The target was a MAPEG family protein from leotiomyceta.

Target sequence: MSAVREAGVLGPVVALNIWTFIIEGWMYSKRIPAIEKYKVTIDPTITKEQFANKFPPHIRWIADNYNHLMEQPTQFYAIALAVALLHERRGSSADVAMAWTYVGLRVLHSLVQCSTNKIMRRFLIFVTSSAVLLGMTLNAARLAF

Starting minibinder sequence: SPDDVDEAEMKAFMEAFLSIPEAVATLVGNPDDPEKVDAATAQVASSLEDLLELFIEDDEDDANN

Modelled complex:
Amino acid sequence: MSAVREAGVLGPVVALNIWTFIIEGWMYSKRIPAIEKYKVTIDPTITKEQFANKFPPHIRWIADNYNHLMEQPTQFYAIALAVALLHERRGSSADVAMAWTYVGLRVLHSLVQCSTNKIMRRFLIFVTSSAVLLGMTLNAARLAF
Amino acid sequence: SPDDVDEAEMKAFMEAFLSIPEAVATLVGNPDDPEKVDAATAQVASSLEDLLELFIEDDEDDANN
């Protein structure tokens, strides 16, 4: 517990980045064999979407999740680092709780998207994640302004 | 299918949708109150645990297909 608290909001930052590498590794572990299995031609003249559509849905969903991890979490990384700077690397206990909540929700989002891909469940997890980001932002705003 | 929406599973997601933002509101409103921070943290942890249990049940169902 003390090592997690000592790292403050930086712990969740590192954890989410590790998770992103795990999803990337998972994506390639499915995609590389599928290139041979489905005779996918590497063609630099087609779009990323056209290339992705050469794979079956369960492989595409993992790549879609990796892309999602590169989108909204940019807000998380920015706000968590802003909190760390405003609180001498740590953030308040509330900030740390919100940061870990965000990471937990993104892991759950990944698990849902990469398994059943049930749209309503992903949407509810995403909206809840946005509420957590808003809370972190409001706390940071008190110190920044 | 009419069975795509599991009533208990959707209820658990809706409860987390309400419970986690409520806990966030407590954390934002009371960041220096350790009792309230601990209570809100426990509320989040309980909601995340419930959601994870639902995912595990879903994953087992898919694995048995």

All structures and outcomes described here were predicted computationally, and none was measured in an experiment.

## Round 1: Leu48Asn

Leu48Asn, in the binder's second helix, was predicted to be harmful, so the starting design remained the baseline. Leucine had rested against target Leu105, whereas the asparagine variant could not be placed reliably on the target. A polar amide was probably a poor partner for this hydrophobic surface.

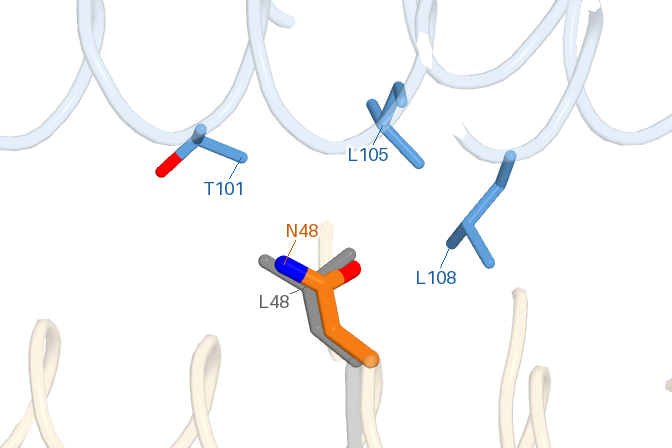
Leu48Asn near target Thr101, Leu105 and Leu108, with the old side chain gray, the new one orange and target residues blue. Only one of the repeated predictions is pictured each time, with dashes for its possible hydrogen bonds; the text goes by what most predictions agree on, which may be fewer bonds.

## Round 2: Val44Met

Val44Met, also in helix 2, increased predicted affinity and entered the baseline. Valine had reached only target Thr101, while methionine also covered Ala97, suggesting that a longer nonpolar side chain filled the space better. Nearby, binder Thr41 took over from binder Leu27 against target Ala97, and binder Leu48 gained contact with target Thr101.

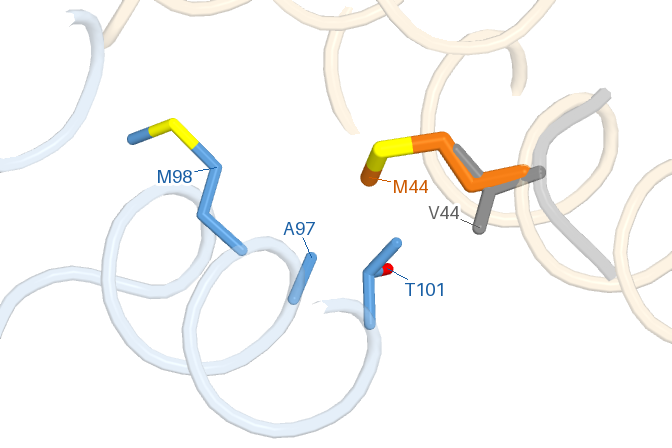
Val44Met beside target Ala97, Met98 and Thr101.

## Round 3: Asp4Trp and Leu27Gln

Asp4Trp and Leu27Gln, both in helix 1, left predicted affinity about the same and were not kept. Asp4 had no stable partner, whereas tryptophan lay against target Met120, Arg121 and Leu124. Gln27 retained leucine's contact with target Ala94 but lost Met98. Gains and losses may have cancelled, or neither may have mattered much.

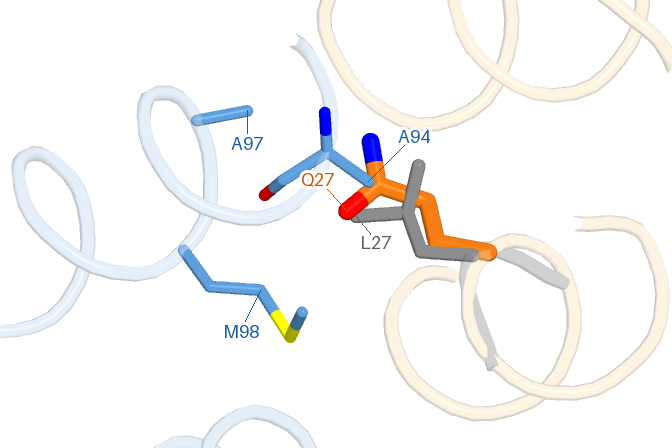
Leu27Gln with target Ala94, Ala97 and Met98.

## Round 4: Asp4Glu and Leu27Met

Together, Asp4Glu and Leu27Met were predicted to be harmless but brought no gain, and the baseline stood. Binder position 4 stayed acidic and unengaged, while Met27 met target Ala94 and Met98 as leucine had. Both substitutions largely preserved the existing chemistry, consistent with the outcome.

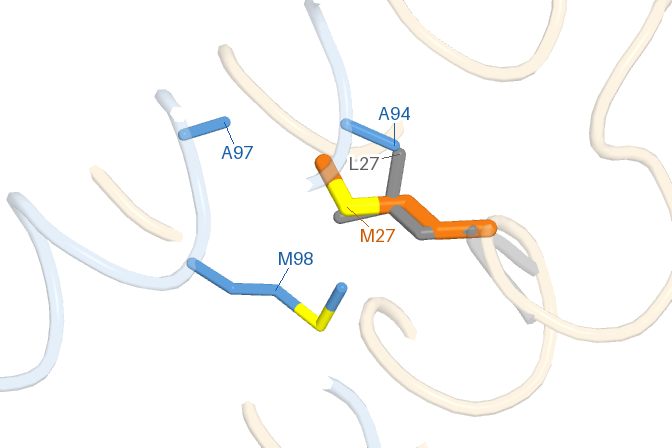
Leu27Met with target Ala94, Ala97 and Met98.

## Round 5: Ile20Leu and Pro31Met

Combining Ile20Leu in helix 1 with Pro31Met in the loop gave a large predicted loss, and both were dropped. Ile20 had sat against target Thr101 and Thr128, while Pro31 only grazed target Ala94, Asn139 and Arg142. The variant had no dependable modelled arrangement on the target. Altered branching at position 20 or a less rigid loop could have been responsible, but the pair did not distinguish them.

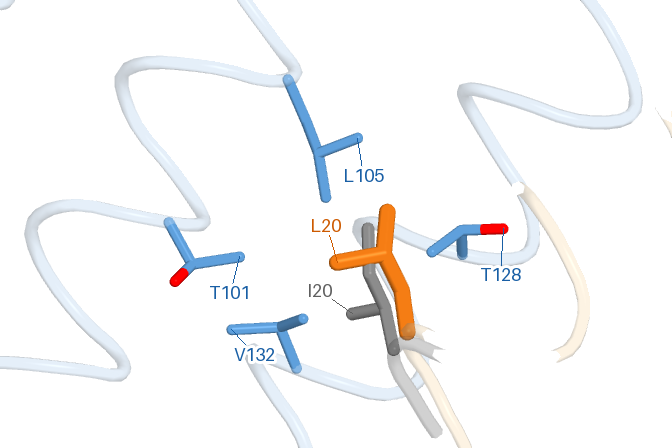
Ile20Leu among target Thr101, Leu105, Thr128 and Val132.

## Round 6: Phe13Tyr

Phe13Tyr in helix 1 was predicted to be helpful and was carried forward. Phenylalanine had leaned on target Arg121, and tyrosine, with its added hydroxyl, formed a hydrogen bond to that residue. Binder Asp59 also gained a salt bridge to it, while binder Asp58 lost one to target Lys118. The benefit may have come from this wider polar rearrangement.

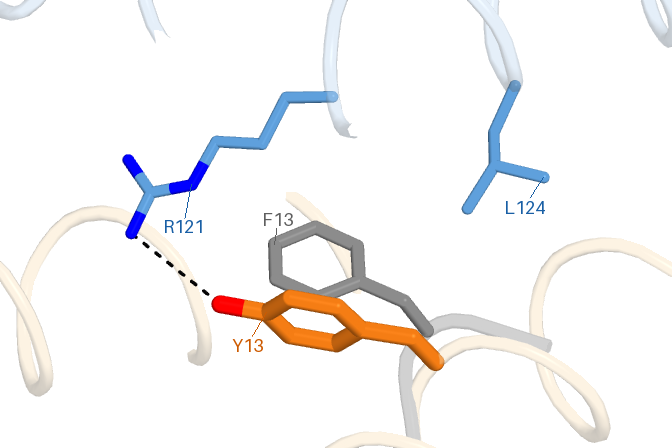
Phe13Tyr next to target Arg121 and Leu124.

## Round 7: Val28Ala

Predicted affinity decreased with Val28Ala, near the end of helix 1, so valine stayed. The backbone hydrogen bond to target Arg142 survived, but alanine no longer reached target Gly135 and Leu138. Glycine leaves room on a helix surface, and valine's extra methyl groups probably helped fill it.

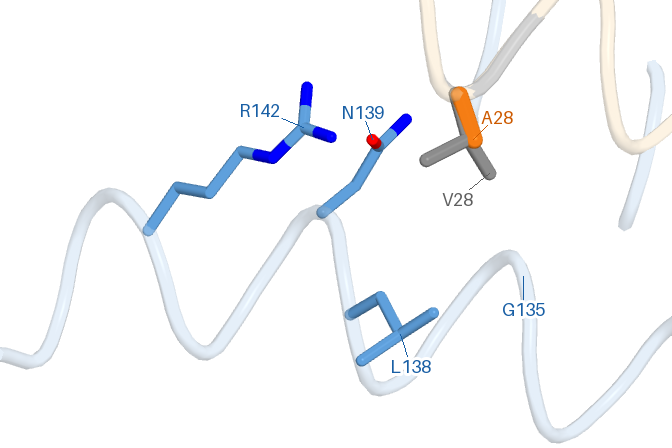
Val28Ala opposite target Gly135, Leu138, Asn139 and Arg142.

## Round 8: Glu9Arg and Phe55Ile

Glu9Arg in helix 1 and Phe55Ile in helix 2 produced a predicted gain, and both joined the baseline. Glu9 had no persistent contact at this stage, and arginine only brushed target Arg121. Ile55 kept phenylalanine's contacts with target Leu108 and Val112 and exchanged Arg121 for Leu111. An aliphatic side chain may have suited that patch better, but surrounding salt bridges also shifted, and neither substitution was tested alone.

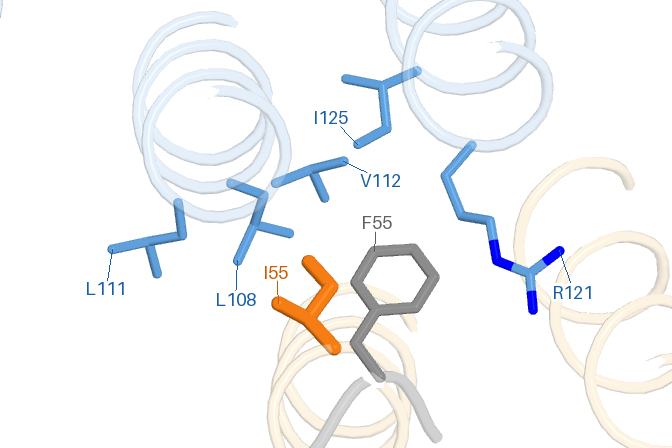
Phe55Ile with target Leu108, Leu111, Val112, Arg121 and Ile125.

## Round 9: Tyr13Phe and Thr41Ser

Tyr13Phe with Thr41Ser made little difference to predicted affinity, and the baseline was retained. By now Tyr13 lay against target Arg121 without the earlier hydrogen bond, and phenylalanine kept that contact while adding target Ile125. In helix 2, the smaller Ser41 loosened the contact with target Ala97. The tyrosine hydroxyl's value seemed to depend on its surroundings, although the paired substitution left this uncertain.

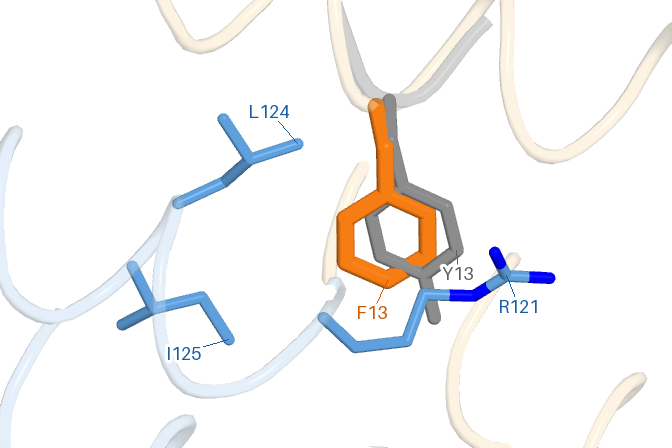
Tyr13Phe beside target Arg121, Leu124 and Ile125.

## Round 10: Ile20Asn

With Ile20Asn, predicted affinity was far lower, and the variant was set aside. Isoleucine had contacted target Thr128, but asparagine found no lasting partner and the binder sat differently on the target. This suggested that a nonpolar side chain here helped position the whole binder, which was also compatible with round 5 if its shape mattered too.

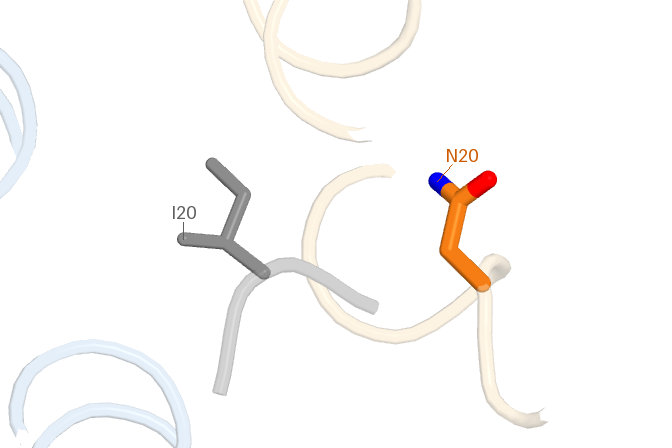
Ile20Asn, with the old binder overlaid on the new pose and no target residue near enough to draw.

## Round 11: Phe17Ser and Gly29Leu

The helix 1 pair Phe17Ser and Gly29Leu increased predicted affinity and became part of the baseline. Phe17 had covered target Leu124, Ile125 and Thr128, whereas serine only skimmed Leu124 and Thr128. Leu29 made no steady contact, where glycine had just reached target Arg142. Elsewhere, binder Met10 gained target Leu124 and binder Ile20 gained target Thr101, although binder Arg9 approached the like charge of target Arg121.

These contacts did not readily explain the gain. Removing the ring may have let its neighbours settle, or replacing glycine may have steadied the helix.

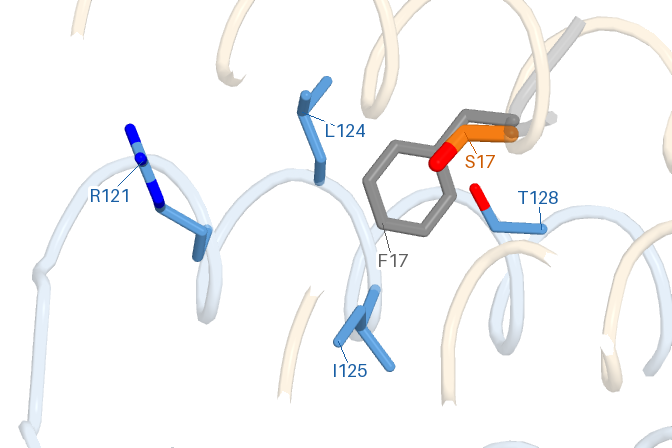
Phe17Ser near target Arg121, Leu124, Ile125 and Thr128.

## Round 12: Val37Tyr

Val37Tyr, early in helix 2, was predicted to be neutral and was not adopted. Both side chains touched target Ser93 and Ala94, so the larger ring found no new partner. Binder Ile20, Leu27 and Val28 each shed some contact, without an evident net cost.

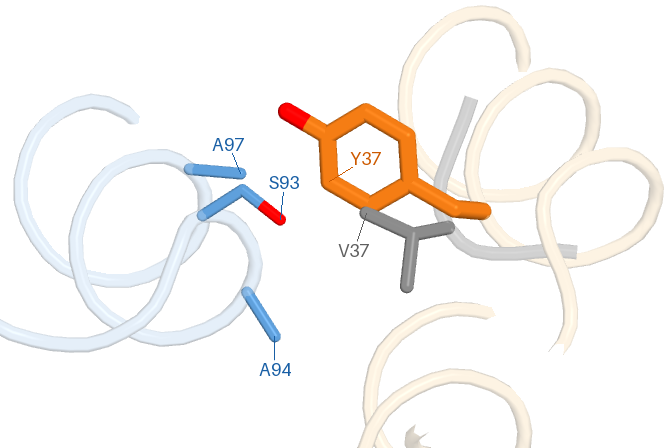
Val37Tyr alongside target Ser93, Ala94 and Ala97.

## Round 13: Thr41Ser and Met44Leu

Predicted affinity held roughly steady with Thr41Ser and Met44Leu, leaving the baseline unchanged. Ser41 again made only glancing contact with target Ala97, while Leu44 spanned target Ala97 and Thr101 as methionine had. Together with round 2, this suggested that position 44 needed nonpolar reach beyond that of valine, which either residue could supply.

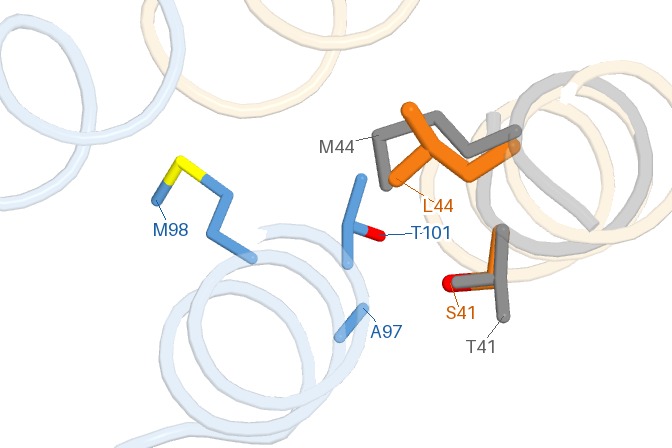
Met44Leu and Thr41Ser with target Ala97, Met98 and Thr101.

## Round 14: Asp6Ile and Leu27Pro

Asp6Ile and Leu27Pro, both in helix 1, were predicted to be harmful together and were discarded. Ile6 lost aspartate's salt bridges to target Lys118 and Arg121. Pro27 kept target Ala94 but lost Met98, a loss that had been tolerated in round 3. The missing charge or proline's tendency to disrupt helices was therefore a likelier cause, though the two could not be separated.

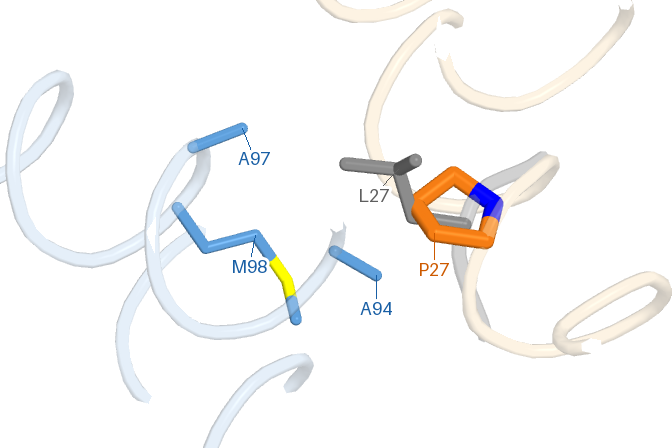
Leu27Pro near target Ala94, Ala97 and Met98.

## Round 15: Met14Leu

Met14Leu in helix 1 gave no clear predicted gain or loss, and methionine was retained. Either residue lay against target Leu124, which apparently accepted both similarly sized hydrophobic partners. A hydrogen bond from binder Asp59 to target Ser115 disappeared without obvious penalty.

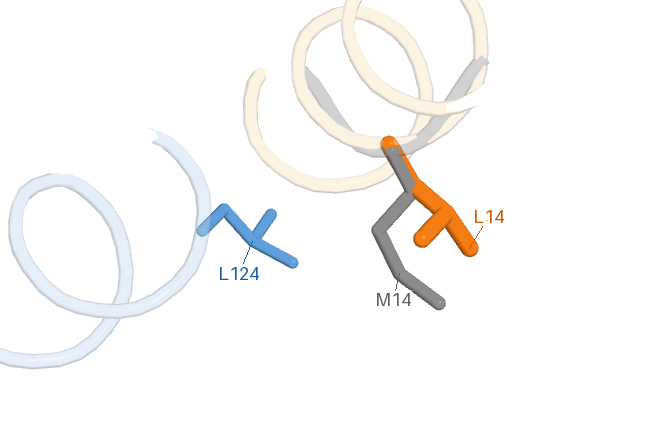
Met14Leu beside target Leu124.

## Round 16: Ile55Glu

Ile55Glu in helix 2 sharply decreased predicted affinity and was rejected. Glutamate kept isoleucine's contact with target Val112 but lost Leu108, instead forming a hydrogen bond to target Thr116 and a salt bridge to Arg121. Binder Asp6 meanwhile lost its salt bridges to target Lys118 and Arg121. The new polar contacts apparently could not offset those losses and the cost of placing a charge beside a hydrophobic patch.

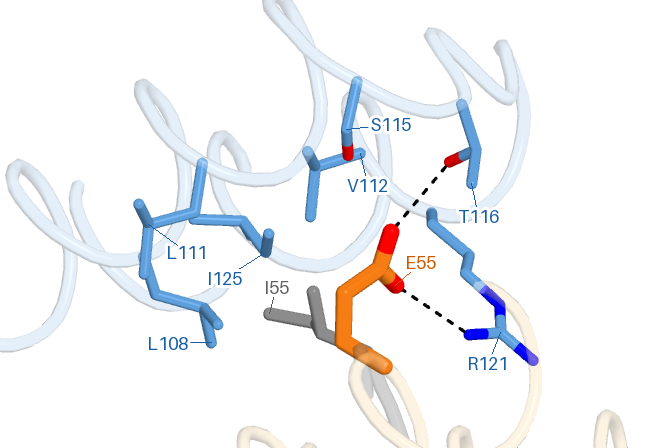
Ile55Glu among target Leu108, Leu111, Val112, Ser115, Thr116, Arg121 and Ile125.

## Best design

The round 11 variant was the best overall, with far higher predicted affinity than the start. It carried Glu9Arg, Phe13Tyr, Phe17Ser, Gly29Leu, Val44Met and Phe55Ile.

Final sequence: SPDDVDEARMKAYMEASLSIPEAVATLVLNPDDPEKVDAATAQMASSLEDLLELIIEDDEDDANN

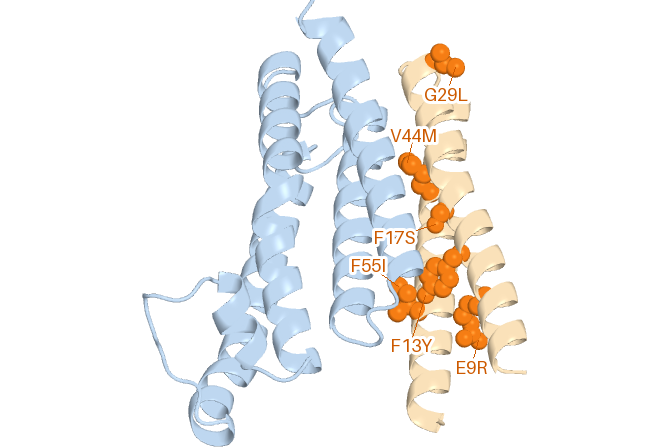
The whole final complex, with the target pale blue, the binder pale orange and side chains that differ from the start as orange spheres.

## What this target wants from a binder

The predictions favored a mostly nonpolar face across both binder helices. On helix 2, this meant methionine or leucine at position 44 for target Ala97 and Thr101, leucine at 48 for target Leu105, and a hydrophobic residue such as isoleucine at 55 for target Leu108 and Val112. On helix 1, it meant isoleucine at 20 for target Thr128 and valine at 28 for target Gly135 and Leu138.

Around target Lys118 and Arg121, the favored design placed acidic residues at binder positions 6 and 58 and an aromatic ring at 13. Binder positions 4, 14, 27, 37 and 41 tolerated some variation, and position 17 did not require a ring.

The predictions argued against polar or charged replacements at binder positions 20, 48 and 55, even one that added a salt bridge, and against shrinking Val28. With less certainty, because the substitutions came in pairs, they also disfavored a helical proline at 27 combined with loss of Asp6, and leucine at 20 combined with loss of the loop's Pro31.